Side-chain swaps in a minibinder against an inner membrane protein

The binder covers a largely helical surface of its target, an inner membrane protein, where lysines and arginines lie among polar side chains and neighbouring loops. The binder is an acidic chain of 80 residues arranged in three helices. All structures and binding outcomes described here come from computation, and none has been measured.

Target sequence, possibly one domain of the protein: MADFSYNSDLNGGSLMVRESRVVADLLLNNATASEWHQAIQIDNLLQKRSPATAKRNAQAIRKRLELIAPEFWRALRDGDDQLATQVAFYAALERNLLLVEFIESVVRDAYITQANQLASYQWLEFLEDRTHKDESISTWQDATKKKMGQVVFRMLIEAGYMQNNRNLQLQKVLLRPEMKVMLEDSYKQRIIDCMEVSLRTG

Starting binder sequence: DEDEEYERLYEELFDLVFEFADLLEDTEEATEEDISSVFGAILDVLREGDDELFDELKELFESVDDVLYDRIFSRIEAAR

Here is the predicted structure of the unmutated complex.
Amino acid sequence: MADFSYNSDLNGGSLMVRESRVVADLLLNNATASEWHQAIQIDNLLQKRSPATAKRNAQAIRKRLELIAPEFWRALRDGDDQLATQVAFYAALERNLLLVEFIESVVRDAYITQANQLASYQWLEFLEDRTHKDESISTWQDATKKKMGQVVFRMLIEAGYMQNNRNLQLQKVLLRPEMKVMLEDSYKQRIIDCMEVSLRTG
Amino acid sequence: DEDEEYERLYEELFDLVFEFADLLEDTEEATEEDISSVFGAILDVLREGDDELFDELKELFESVDDVLYDRIFSRIEAAR
Repeated sequence: MADFSYNSDLNGGSLMVRESRVVADLLLNNATASEWHQAIQIDNLLQKRSPATAKRNAQAIRKRLELIAPEFWRALRDGDDQLATQVAFYAALERNLLLVEFIESVVRDAYITQANQLASYQWLEFLEDRTHKDESISTWQDATKKKMGQVVFRMLIEAGYMQNNRNLQLQKVLLRPEMKVMLEDSYKQRIIDCMEVSLRTG
Repeated sequence: DEDEEYERLYEELFDLVFEFADLLEDTEEATEEDISSVFGAILDVLREGDDELFDELKELFESVDDVLYDRIFSRIEAAR
């Protein structure tokens, strides 16, 4: 097996929920490479200013969604905004172990201690601590580490765990019953624990 | 209301700054026109915003490599 290293692609954007619905549809239809190109770069279904941006965003979303089962793609495509957001967040968790571990430690501790908010330095301290598992983190540029933290905080805001960028106040998030059933049926207890982090008490 | 408008502008700014960074890193498909368009959109958002939004722009750009940032302004000036 390859040596362990964290996935570092948390620097490529937010949850992109609306865009993720488009990508989910392409996956459900078993779109060919030509159909992907037509939808993303020619028809501009993601509605981006540049075909290059559309391609990058579609690839990032596809990498997340390919890690989860097709019933989640259907929920993402067809569900309301809350359900779609929770599926997109789940896919991001499956893609990025750093995000999972940040939630299991820093975010969880903040809820248990009833902290008012999270602070951006906590992401950087978290990364420094993770060097014991992946020493290559110490070689990442400071800009890269900061960019990842901004993406993580944006994802947490989008998923409802924090109020907004001006007020990083922690909020309670209720997992949709249909989302929880699908995760239970998929044996994803670690994910359920992450997504229900706001409901834990001491 | 004003808080909702501020958050909408912030979210647009966030997306634009990260698109800007992505275009800088895409040496094969990004064009000067794409980069200039995104930079112009950033300026438009700043015109609608206030000093607080400008401060957020500075924080967002701390996540973008300073060399890449300088290259973008140079290329946009050349495209004018």

Each step makes one or more swaps in the parent sequence, meaning the best binder so far, and is judged against it.

1. Ala21, in the binder's first helix, has no lasting contact with the target and is changed to Asp. The swap is predicted to improve binding, and it enters the parent sequence. Asp21 forms a salt bridge with target Lys147, so the gain probably comes from placing a carboxylate within reach of a positive charge.

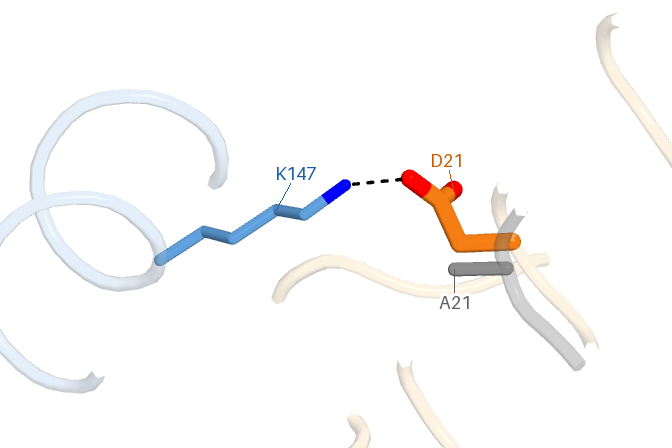
Ala21 to Asp beside target Lys147, with the old side chain in gray, the new one in orange and the target in blue. In every panel, a dashed line is a polar contact in that particular model; the description keeps to bonds found in a majority of the models.

2. The swaps are Glu7 to Gln in the first helix and Asp65 to Ser in the third. Glu7 rests against target Asn164 and hydrogen bonds to the backbone of Asn165 and Arg166, while Asp65 has no regular partner. The pair appears to improve modelled binding, and both are kept. Gln7 retains the Asn164 contact and the Asn165 backbone bond, and Ser65 stays unengaged. A neutral amide may suit this polar loop, but the contacts do not explain the gain, and neither swap is tested alone.

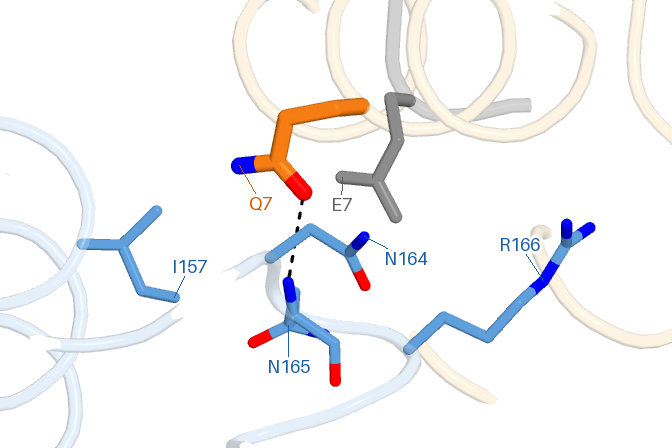
Glu7 to Gln, with target Ile157, Asn164, Asn165 and Arg166.

3. Leu23, a first-helix residue that only grazes target Ser50, Ala52 and Thr53, is changed to Tyr. Once Tyr is introduced, the binder is expected to be neither tighter nor weaker, and the parent sequence stands. The ring finds no stable partner, which suggests that bulk at this edge of the interface has little to offer.

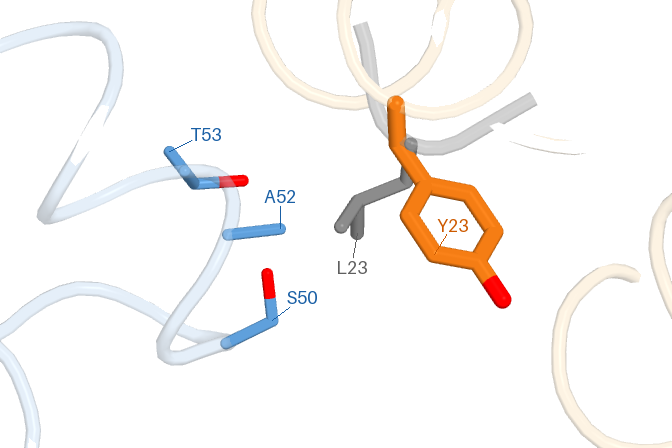
Leu23 to Tyr, with target Ser50, Ala52 and Thr53.

4. Two swaps fall in the first helix, Glu12 to Ala and Phe14 to Gln. Glu12 does not engage the target, whereas Phe14 lies against target Gly13, Gln150, Val151 and Arg154. Swapped into the parent sequence, the pair boosts predicted binding and is carried forward. Ala12 remains out of contact, Gln14 hydrogen bonds to Arg154, and binder Glu11 gains a salt bridge to the same arginine. Polar partners may serve Arg154 better than an aromatic ring does, although the credit cannot be divided between the swaps.

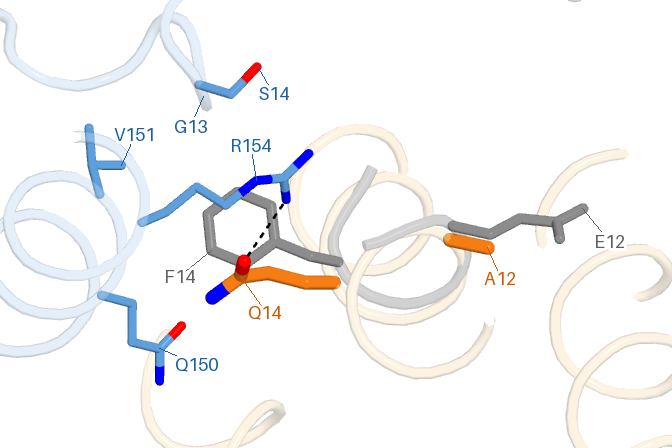
Phe14 to Gln and Glu12 to Ala, with target Gly13, Ser14, Gln150, Val151 and Arg154.

5. Asp34 in the second helix is changed to Phe, and Glu62 in the third to Gln. Asp34 sits against target Ser50, and Glu62 forms a salt bridge with target Lys146. The predicted effect is much weaker binding, so both swaps are dropped. Neither new residue holds a contact, and the bridges from binder Asp3 to target Arg166 and from binder Glu11 to target Arg154 also disappear. Removing two acids that face a basic surface is a plausible cause, though their separate effects are unknown.

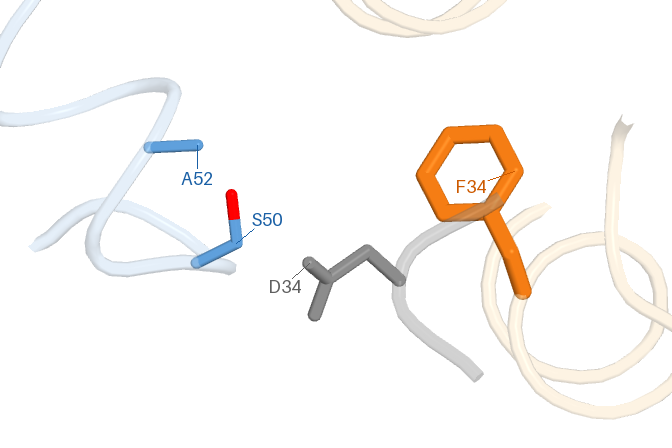
Asp34 to Phe, with target Ser50 and Ala52.

6. The swaps are Ala30 to Gly, in the loop after the first helix, and Leu60 to Tyr, in the third helix. Ala30 brushes target Ala52, and Leu60 makes marginal contact with target Gln150. Relative to the parent sequence, computed binding deteriorates, and the pair is set aside. Tyr60 settles against Gln150, but Gly30 has no partner, and binder Glu19 loses its salt bridge to target Arg49. Glycine may loosen the loop, or the larger ring may disturb the fit.

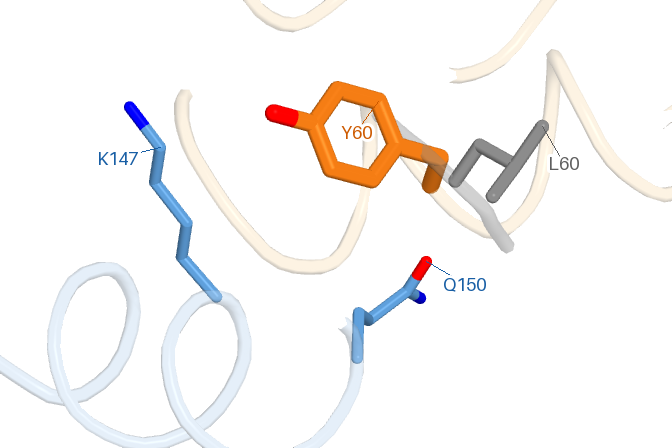
Leu60 to Tyr, with target Lys147 and Gln150.

7. In the first helix, Glu11 is changed to Arg and Leu23 to Glu. Glu11 lies along target Arg154 and forms a salt bridge with it, while Leu23 skims target Ser50, Ala52 and Thr53. These swaps appear to impair modelled binding and are not kept. Glu23 hydrogen bonds to Ser50 and Thr53, and Arg11 still touches Arg154, but without the bridge. Setting like charges side by side may cost more than the new bonds return, although neither swap is isolated.

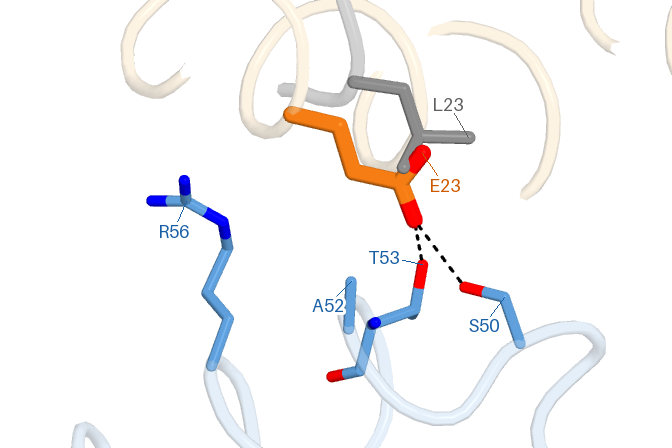
Leu23 to Glu, with target Ser50, Ala52, Thr53 and Arg56.

8. Gln14, which hydrogen bonds to target Arg154 from the first helix, is changed to Asn. With Asn in place, the binder is predicted to become far weaker, so Gln stays. Asn14 makes only glancing contact with target Gly13 and Arg154, and the salt bridge from binder Glu11 to Arg154 is lost as well. Asn carries the same amide on a chain one methylene shorter, so reach seems to matter here as well as polarity.

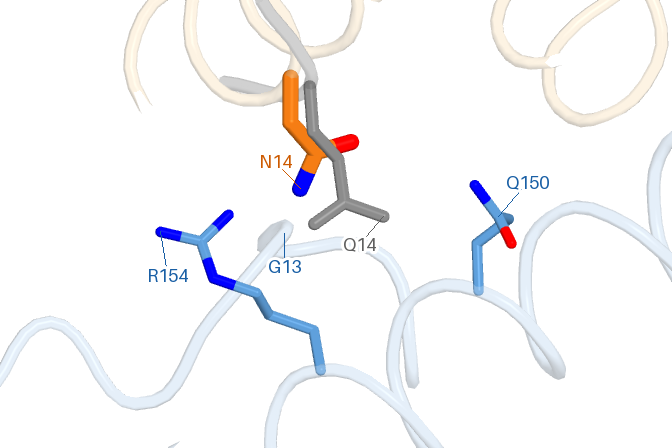
Gln14 to Asn, with target Gly13, Gln150 and Arg154.

9. Ser63, which rests on target Lys147 from the third helix, is changed to Leu. Placed in the parent sequence, the swap boosts computed binding and is retained. Leu63 lies against both Ala143 and Lys147 of the target, and binder Tyr10 and Gln14 gain hydrogen bonds to target Gln150. An alanine methyl group and the hydrocarbon stem of a lysine together offer a small nonpolar patch, which leucine probably covers better than serine.

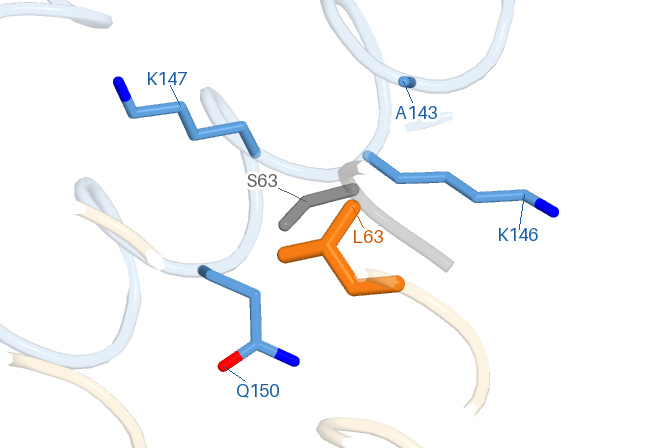
Ser63 to Leu, with target Ala143, Lys146, Lys147 and Gln150.

10. Asp66 in the third helix touches target Ala143 and forms a salt bridge with target Lys146; the swap is to Pro. Binding is predicted to get weaker, and the parent sequence is unchanged. Pro66 keeps neither contact. Proline has no charge to offer the lysine and no backbone NH to support a helix, and either shortcoming could explain the decline.

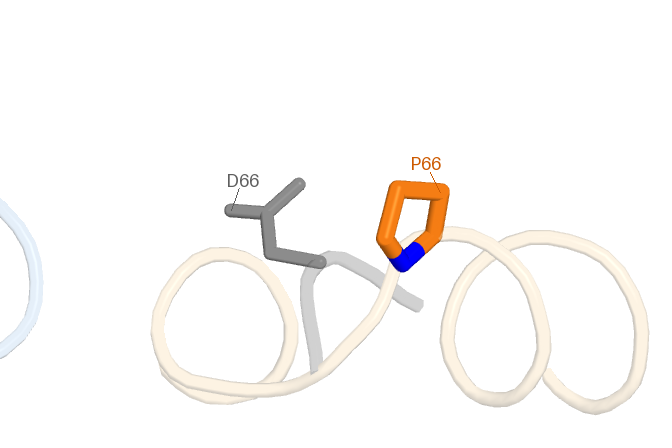
Asp66 to Pro, with the old binder laid onto the new pose and no target residue near enough to draw.

11. The swaps are Asp3 to Glu in the first helix and Leu57 to Ala in the third. Asp3 forms a salt bridge with target Arg166, and Leu57 has no persistent target contact. Predicted binding deteriorates relative to the parent sequence, and neither swap is adopted. Glu3 keeps the bridge and Ala57 remains unengaged, but binder Tyr6 and Gln7 lose contacts with target Asn165. The longer acid may shift the first helix, or the smaller Ala may weaken the binder's own packing; the contacts do not settle which.

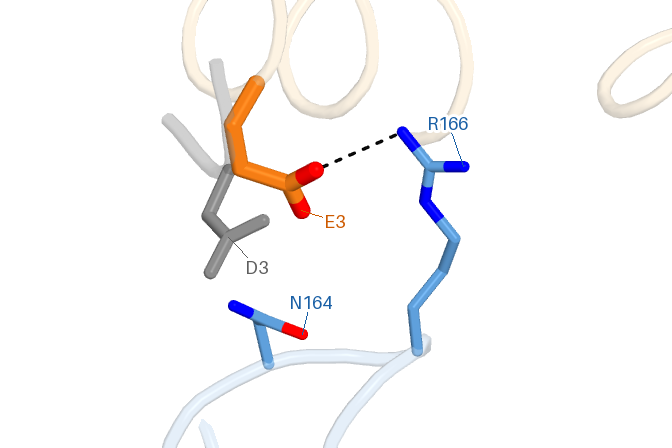
Asp3 to Glu, with target Asn164 and Arg166.

12. Glu11 is changed to Phe and Asp22 to Ala, both in the first helix. Glu11 forms a salt bridge with target Arg154, while Asp22 forms one with target Lys147 and leans on Arg56. The pair appears to impair modelled binding severely and is discarded. Phe11 lies against target Arg154, Ile157 and Asn165, and Ala22 still meets Arg56, but both bridges are gone. The added nonpolar contact seems a poor exchange for the lost charge pairing.

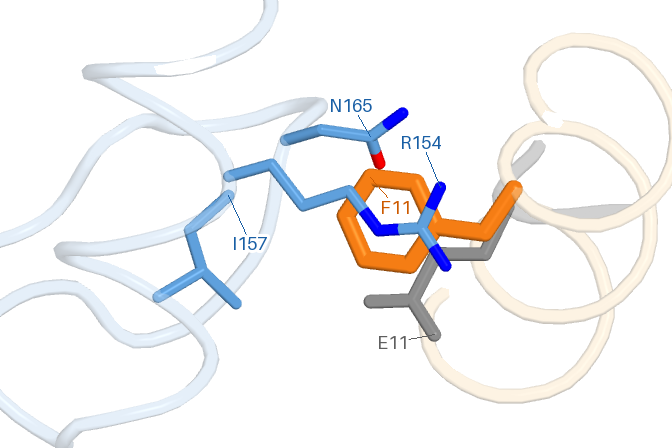
Glu11 to Phe, with target Arg154, Ile157 and Asn165.

13. Glu11 to Phe is now made alone, replacing the same salt-bridge partner of target Arg154. Once it is introduced, the binder is predicted to be much weaker, so Glu11 remains. The ring touches target Arg154 and Asn165, while binder Tyr6 and Gln7 lose interactions with Asn165 and binder Gln14 no longer lies against Arg154. This swap alone is enough for a large loss, probably because it removes the charge pair and unsettles its neighbours.

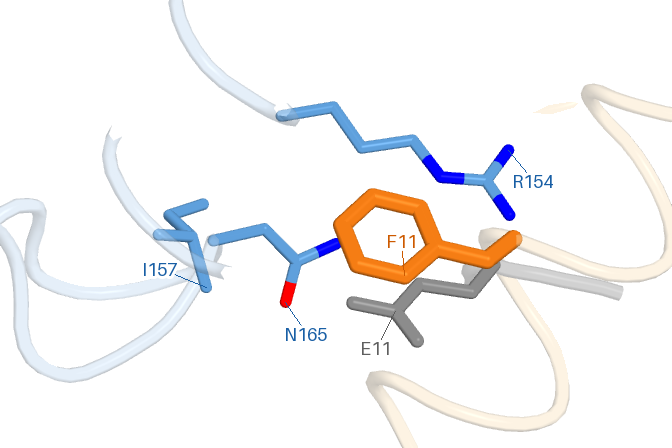
Glu11 to Phe as a single swap, with target Arg154, Ile157 and Asn165.

14. The swaps are Glu19 to Phe in the first helix and Ala41 to Glu in the second. Glu19 forms a salt bridge with target Arg49 and a hydrogen bond with Thr53, whereas Ala41 only just reaches Arg49. In the parent sequence, the pair sharply impairs computed binding and is not carried forward. Phe19 touches both of the old partners without the polar bonds, and Glu41 takes over the bridge to Arg49. Binder Glu11 also loses its bridge to target Arg154. A relocated acid may not hold the first helix as Glu19 does, though either swap could be responsible.

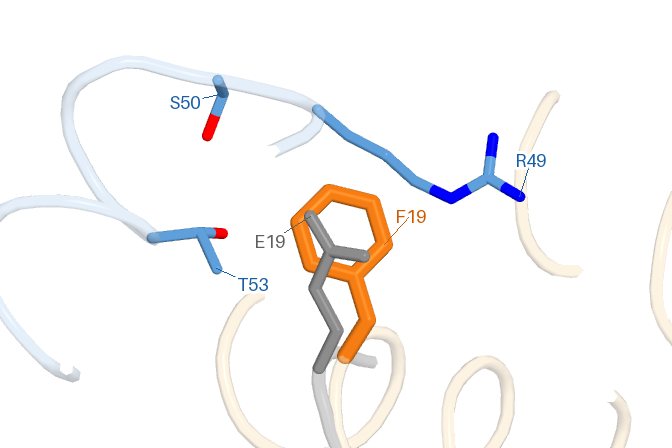
Glu19 to Phe, with target Arg49, Ser50 and Thr53.

15. Glu11 to Phe is combined with Ser37 to Ala in the second helix. Glu11 pairs with target Arg154, and Ser37 lightly touches target Arg49. The predicted effect is far weaker binding, and the parent sequence is retained. Phe11 meets target Arg154, Ile157 and Asn165 without a salt bridge, and Ala37 has no regular contact. The result resembles step 13, so Phe11 probably accounts for it, with no sign of rescue by Ala37.

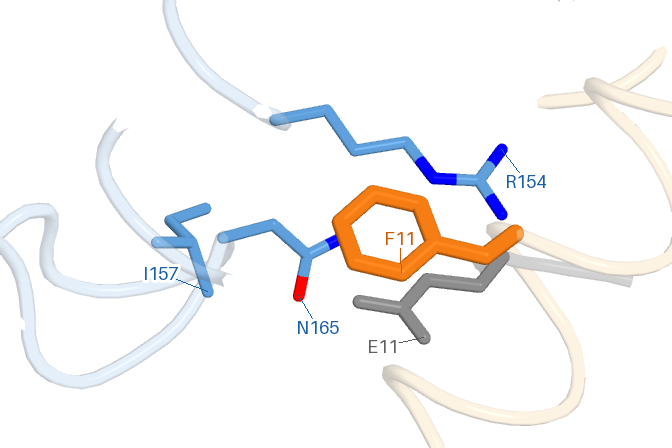
Glu11 to Phe, with target Arg154, Ile157 and Asn165.

The best design overall is the one reached in step 9, carrying Glu7 to Gln, Glu12 to Ala, Phe14 to Gln, Ala21 to Asp, Ser63 to Leu and Asp65 to Ser. It is predicted to bind far better than the starting binder, and its interface is modelled with confidence.

Final binder sequence: DEDEEYQRLYEALQDLVFEFDDLLEDTEEATEEDISSVFGAILDVLREGDDELFDELKELFELVSDVLYDRIFSRIEAAR

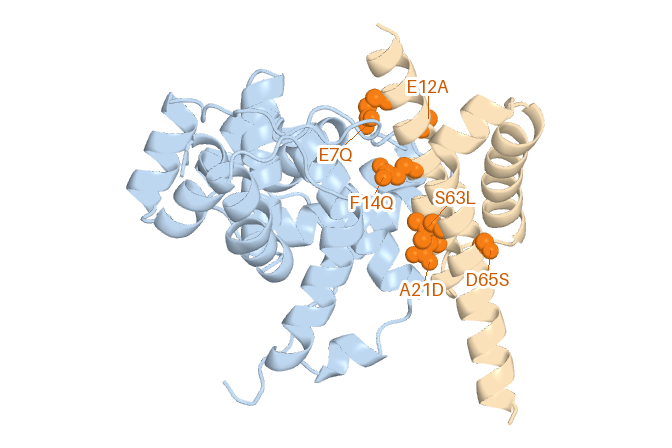
The final complex, with the target in pale blue, the binder in pale orange and the side chains that differ from the start as orange spheres.

Against this target, the predictions favor a first helix that meets basic residues with well-placed acids. Binder Glu11 and Asp15 pair with target Arg154, Asp21 and Asp22 with Lys147, Glu19 with Arg49, and Asp3 with Arg166. Beyond that helix, binder Glu29 pairs with target Lys55, Glu56 with Arg166, and Asp66 with Lys146. Single swaps support the acids at positions 11, 21 and 66 most directly.

Between these charges, the favored design places binder Gln7 at the target's Asn165 loop and uses Gln14, an amide with sufficient reach, to bond to target Gln150 and Arg154. Nonpolar side chains sit where they can cover hydrocarbon: binder Leu63 on target Ala143 and Lys147, and Phe18 on Lys147, Gln150 and Val151. The predictions disfavor Phe at binder position 11, the shorter Asn at 14 and Pro at 66, and show no benefit from Tyr at 23. More tentatively, since these swaps come in pairs, they argue against a positive charge at 11 and against trading the acids at 19 or 34 for aromatic rings.